Nanobody side chains against a RelE/ParE family toxin

The surface covered by this nanobody was mostly helical, with a strand at one edge, and it mixed aromatic and aliphatic side chains with asparagines and acidic groups. It belonged to a type II toxin-antitoxin system RelE/ParE family toxin from Cytophagales. All structures and binding outcomes here were computed, not measured.

Target sequence: MNYSVKWLPEAEITYAMVIGYLEENWTAKEINSFLNRTDEVISFISRNPKQYLYSKKKEVYRAVVTKQISLYYRIKLKEIELLVFWDSRQNPAKLKV

Starting nanobody: EVQLVESGGGVVQPGGSLRLSCAASGFTLSSSYNYWYRQAAGIERELIASISVSGRTNYVDSVKGRFTISRDNSENTMYLQMNSLRAEDTGLYYCAALYFNTAQGSYRRYWGQGTLVTVSS

Numbering runs sequentially along each chain, not by an antibody scheme. Every swap was made in the binder, on the best design so far, which I call the template.

The first design carried Y33H, Y35N, F100Y and R109K, and its predicted recognition of the target was far poorer. In the template, CDR1 Tyr33 lay against target Ile19 and Glu23, and Tyr35 against target Leu35. In CDR3, Phe100 covered target Trp7 and Glu12, while Arg109 hydrogen-bonded to target Asn32 and Asn36 and formed a salt bridge with Asp39. The variant had no reliable pose, so the damage could not be traced.

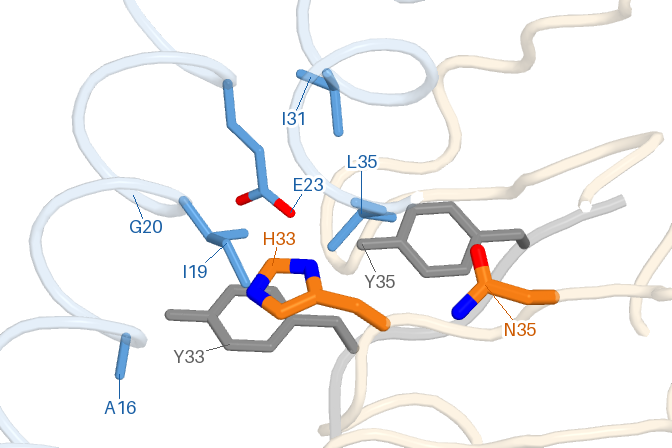
Y33H and Y35N near target Ile19, Glu23 and Leu35, with old side chains gray, new ones orange and target residues blue. Throughout, dashed lines are the polar contacts of just the one model drawn; some don't hold up in repeat predictions, and the text doesn't count them.

Judged against the template, S50L, R56D, L98M and R109T conferred greatly diminished predicted binding. Binder Arg56 had rested on target Glu24, and binder Leu98 on target Tyr15 and Ile19. The new contacts were uncertain, but aspartate may have been repelled by Glu24, and threonine at 109 could not supply a salt bridge.

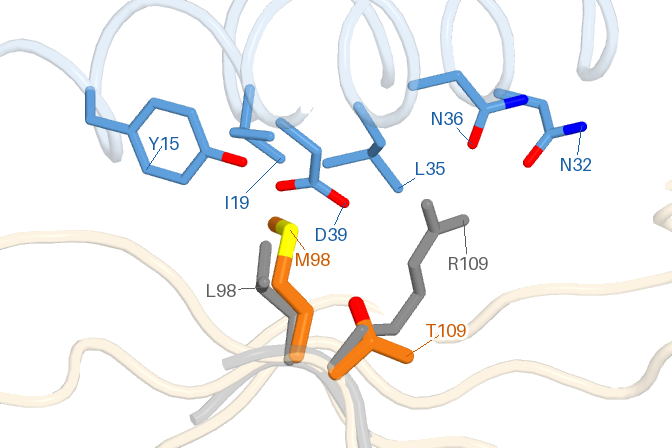
L98M and R109T overlaid on the template's pose, with target Tyr15, Ile19, Leu35 and Asp39.

With Y107W in place, the target was predicted to be engaged better than by the template. Tyr107 in CDR3 had packed against target Trp7, Glu12 and Tyr15. Tryptophan kept Trp7 and Tyr15, reached Ala16 and hydrogen-bonded to the Glu12 backbone, so its larger ring and NH donor probably suited this patch. Elsewhere, binder Leu47 and Ser50 picked up target Trp26, and Ser50 bonded to target Glu23. This became the template.

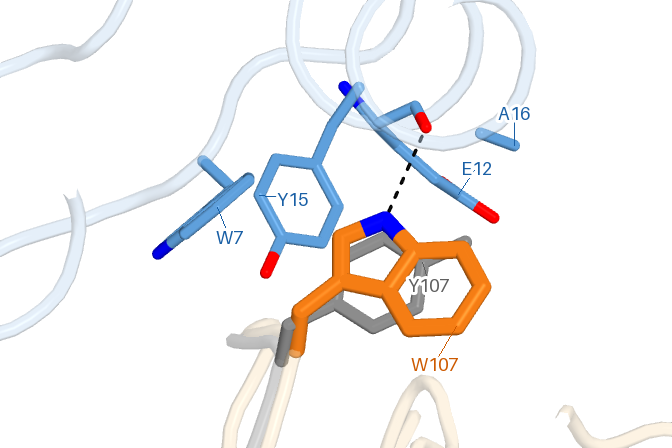
Y107W among target Trp7, Glu12, Tyr15 and Ala16.

Next came Y35H, R56S, N58D and R109I; relative to the template, modelled binding deteriorated sharply. Binder Tyr35 and Asn58 had hydrogen-bonded to target Glu23, and the two arginines had paired with target Glu24 and Asp39. No dependable pose emerged, but removing two positive charges and adding a negative one plausibly suited this acidic surface badly.

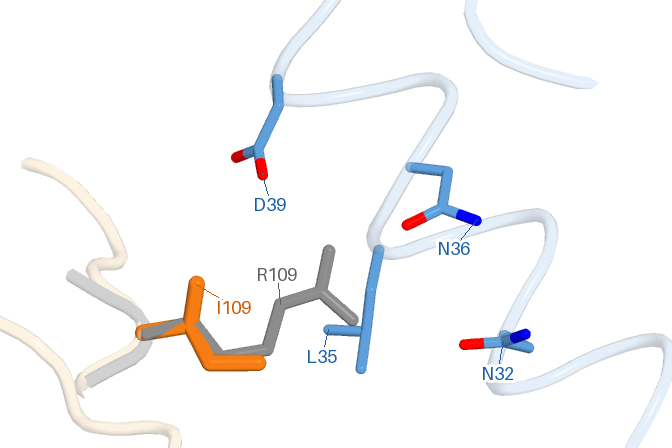
R109I overlaid on the template's pose, beside target Asn32, Leu35, Asn36 and Asp39.

In the V53T, R56K, G105S and S106A variant, predicted recognition was about the same. Binder Lys56 gave up the salt bridge to target Glu24 but still leaned on it and bonded to the Glu23 backbone. Binder Ser105 and Ala106 preserved a backbone hydrogen bond and packing with target Trp7, respectively, and position 53 still had no steady partner. Contacts with target Trp26 were lost. The template stayed.

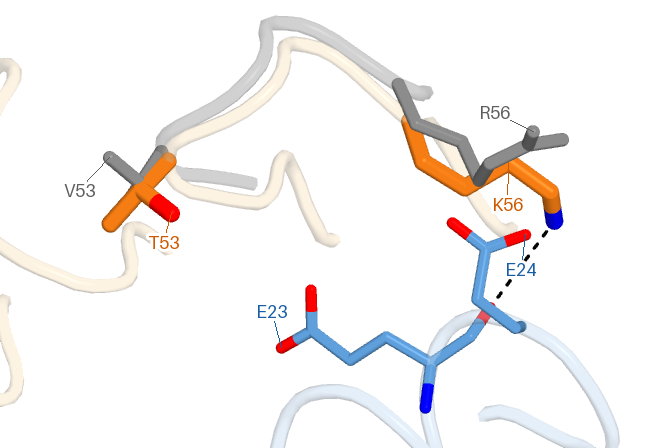
R56K and V53T, with target Glu23 and Glu24.

Against the template, R56K, Y99F, T102R and S106A conferred improved predicted binding. Thr102 in CDR3 had made no lasting contact, whereas the long, positive Arg102 formed a salt bridge with target Glu12. Binder Lys56 only grazed target Glu23 and Glu24, Ala106 stayed on target Trp7, and Phe99 had no steady partner. The new charge pair was the likeliest explanation, though it was not isolated. All four swaps were carried forward.

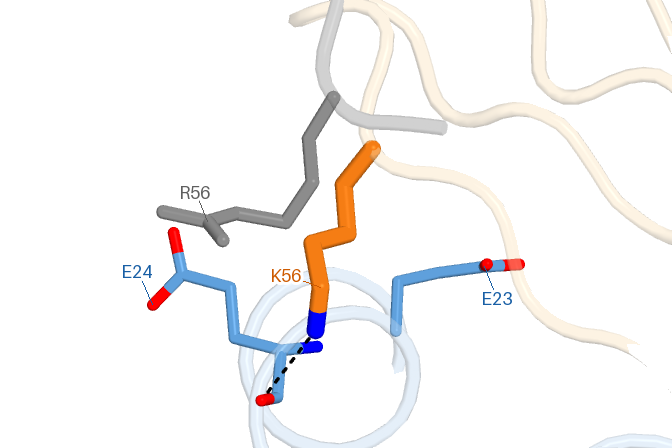
R56K beside target Glu23 and Glu24.

With K56R, F100H, G105V and W107F in place, modelled engagement was far worse than the template's. Binder Arg56 regained its salt bridge and Val105 met target Lys6. However, binder His100 bonded to target Glu12 while losing Trp7, Ala106 also left Trp7, and Phe107 lacked tryptophan's backbone hydrogen bond and its contact with target Ala16. Thinner packing around CDR3 seemed to outweigh the gains.

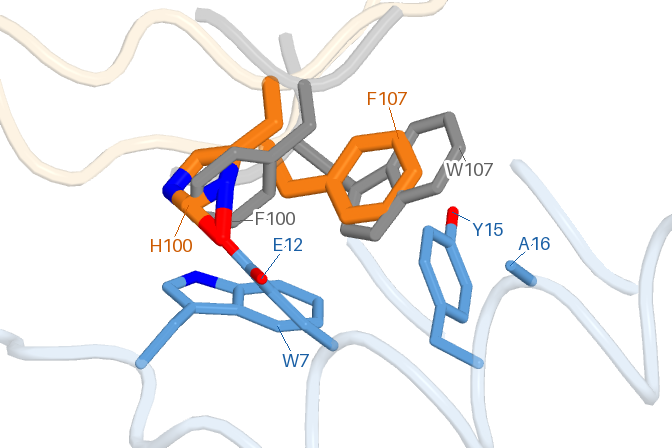
W107F and F100H, with target Trp7, Glu12, Tyr15 and Ala16.

For Y35F, S52E, R102N and R109K, predicted binding deteriorated greatly relative to the template. The variant could not be placed with confidence. Chemically, binder Phe35 lacked the hydroxyl for bonding to target Glu23, Glu52 put an acid where serine had touched that same glutamate, and Asn102 had no charge to offer target Glu12.

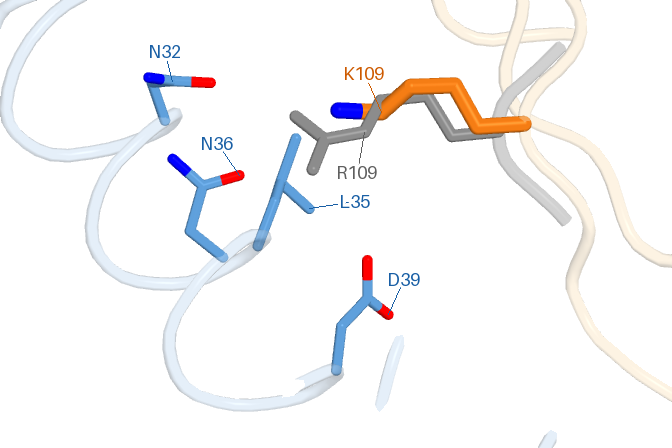
R109K near target Asn32, Leu35, Asn36 and Asp39.

In the design with Y33H, N58L, W107M and R109F, computed recognition was far poorer. Binder Asn58, Trp107 and Arg109 had hydrogen-bonded to the target's Glu23 backbone, Glu12 backbone and Asn36, respectively. None of their replacements had a side-chain donor, which may have mattered, though there was no trustworthy pose to check.

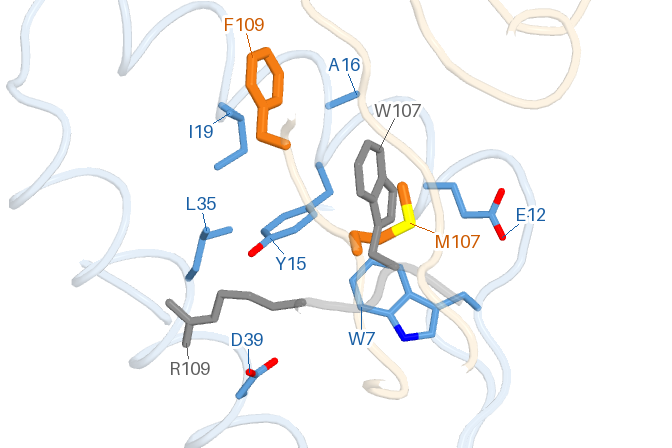
W107M and R109F, with target Trp7, Tyr15, Leu35 and Asp39.

Compared with the template, Y35R, S52T, F100V and R102K conferred much weaker predicted binding. Binder Tyr35 had lain on target Ile31 and Leu35, probably an awkward place for a charge, and valine offered less surface than Phe100 for covering target Trp7. The new pose was unresolved, so both ideas remained inferences.

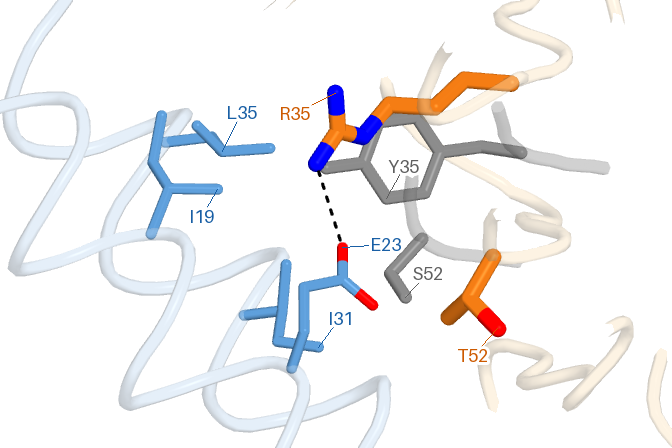
Y35R and S52T near target Ile19, Glu23, Ile31 and Leu35.

With S54T, N101D, A103S and Q104I in place, the target was engaged better in the prediction. None of these CDR2 and CDR3 positions touched the target consistently, before or after. Binder Leu98 gained packing against target Leu35, but the contacts did not really explain the improvement. This design became the template.

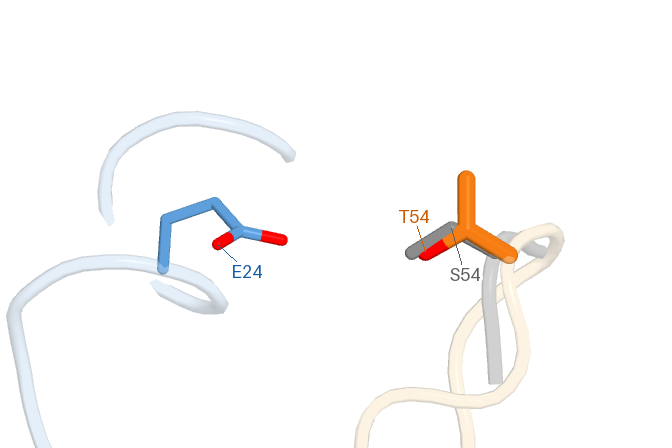
S54T near target Glu24.

Then came R109K alone; relative to the template, predicted binding deteriorated. Arginine had hydrogen-bonded to target Asn32 and Asn36, lain against Leu35 and paired with Asp39. Lysine only brushed the last three. Binder Tyr37 and Leu98 also lost some packing, while Ser52 and Thr54 gained contacts. Since the charge was conserved, arginine's reach and its branched array of donors were probably what counted.

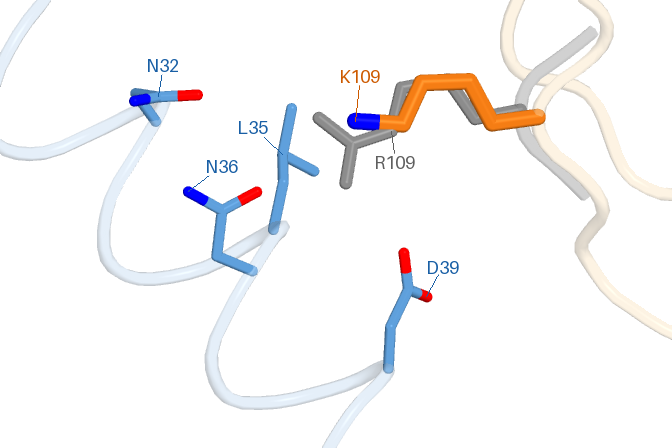
R109K facing target Asn32, Leu35, Asn36 and Asp39.

In the S52K, F100W, W107R and R109Q variant, modelled recognition was far poorer. No convincing pose was found. Binder Arg107 brought a charge where the indole had packed on target Trp7 and Tyr15, and Gln109 could not form the salt bridge to target Asp39. Either could have contributed.

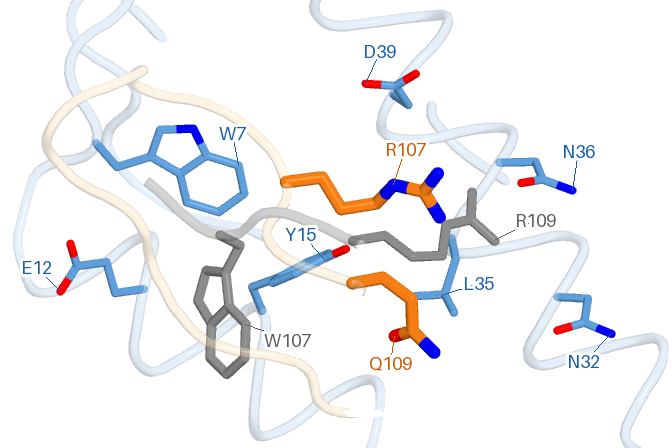
W107R and R109Q, with target Trp7, Tyr15, Asn36 and Asp39.

Judged against the template, G105P conferred essentially no change in predicted binding. Binder Gly105 by now only skimmed target Trp7, and proline did likewise, so the loop apparently tolerated a stiffer residue here. Glycine was retained.

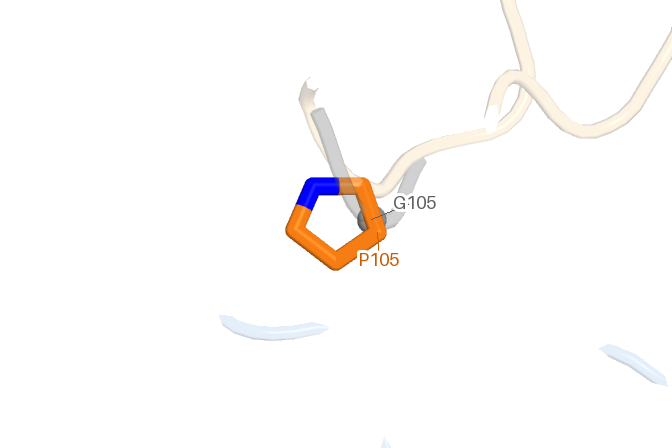
G105P in the binder, with no target residue near enough to draw.

With Y59K, L98R, F100L and R102E in place, predicted engagement was far worse. Binder Arg98 added a hydrogen bond to target Tyr15 and a salt bridge to Asp39, and position 59 stayed marginal. But binder Leu100 lost target Trp7, and Glu102 lost the pairing with target Glu12, whose charge it now shared. Those losses may have dominated, though the swaps were not separated.

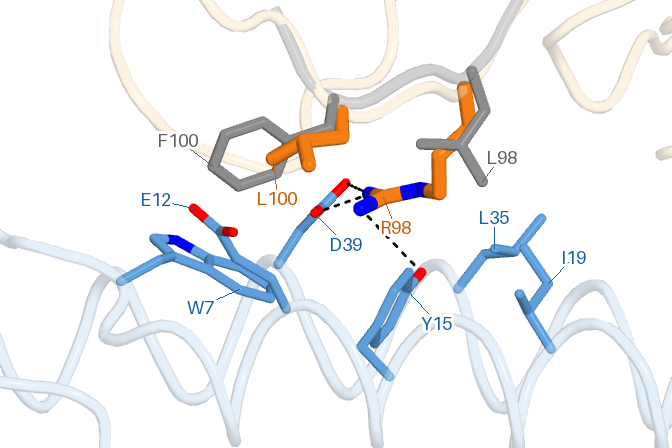
L98R and F100L, with target Trp7, Glu12, Tyr15 and Asp39.

For the reversal T54S, computed binding persisted about unchanged. Binder Ser54 gained a hydrogen bond to target Glu24 and Ser52 packed against target Glu23, while binder Leu98 lost target Leu35. This suggested that neither Thr54 nor that leucine contact was essential to the earlier gain. The template kept threonine.

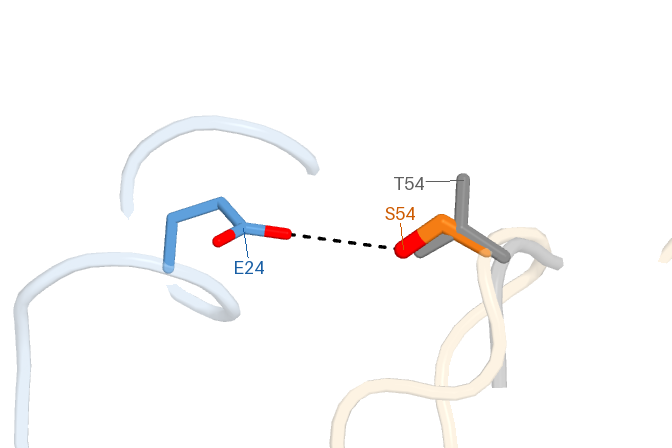
T54S beside target Glu24.

In the Y59R, F100L, G105Y and R109L variant, predicted recognition was far poorer. Binder positions 59 and 105 had been peripheral, whereas the leucines replaced the ring on target Trp7 and the arginine bonded to target Asn32, Asn36 and Asp39. These were the likelier causes, but the pose was too uncertain to tell.

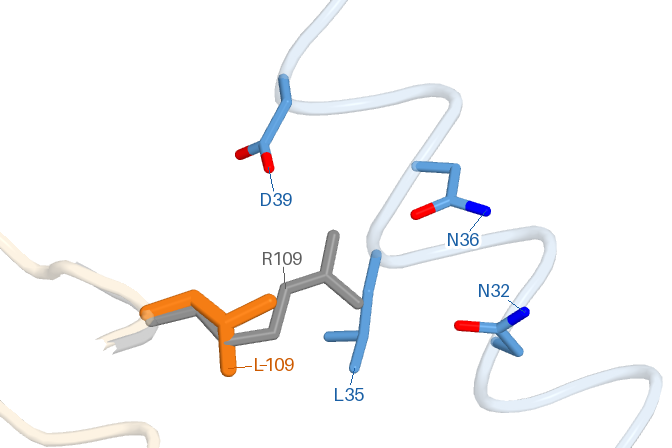
R109L overlaid on the template's pose, with target Asn32, Leu35, Asn36 and Asp39.

The best design overall carried S54T, R56K, Y99F, N101D, T102R, A103S, Q104I, S106A and Y107W. It was predicted to bind far better than the starting nanobody, with a confidently modelled interface.

Final sequence: EVQLVESGGGVVQPGGSLRLSCAASGFTLSSSYNYWYRQAAGIERELIASISVTGKTNYVDSVKGRFTISRDNSENTMYLQMNSLRAEDTGLYYCAALFFDRSIGAWRRYWGQGTLVTVSS

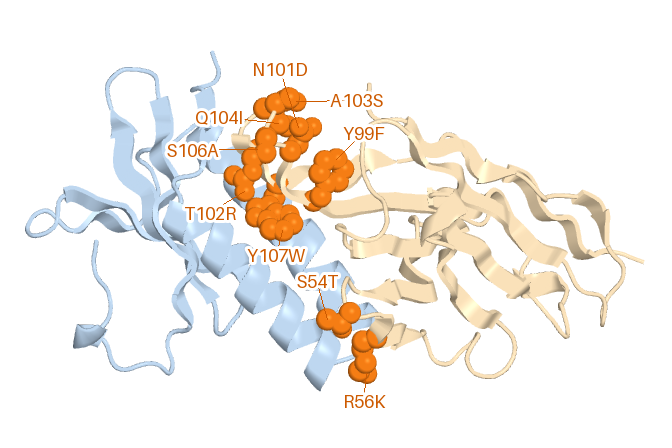
The final complex, with the target pale blue, the binder pale orange and side chains changed from the start as orange spheres.

For this target, the predictions favored a CDR3 combining aromatic packing with well-placed arginines. Single swaps supported tryptophan over tyrosine at binder 107, against target Trp7, Tyr15 and Ala16, and arginine over lysine at binder 109, against target Asn32, Asn36 and Asp39. Grouped swaps pointed less firmly to Phe100 on target Trp7 and Arg102 opposite target Glu12. Binder Tyr33, Tyr35, Leu47 and Leu98 covered the hydrophobic helical surface, with hydrogen bonds from Tyr37 and Asn58, while positions 54 and 105 allowed some variation. The predictions argued against replacing Arg109 and, more tentatively, against shrinking the interface aromatics or placing acids opposite the target's glutamates.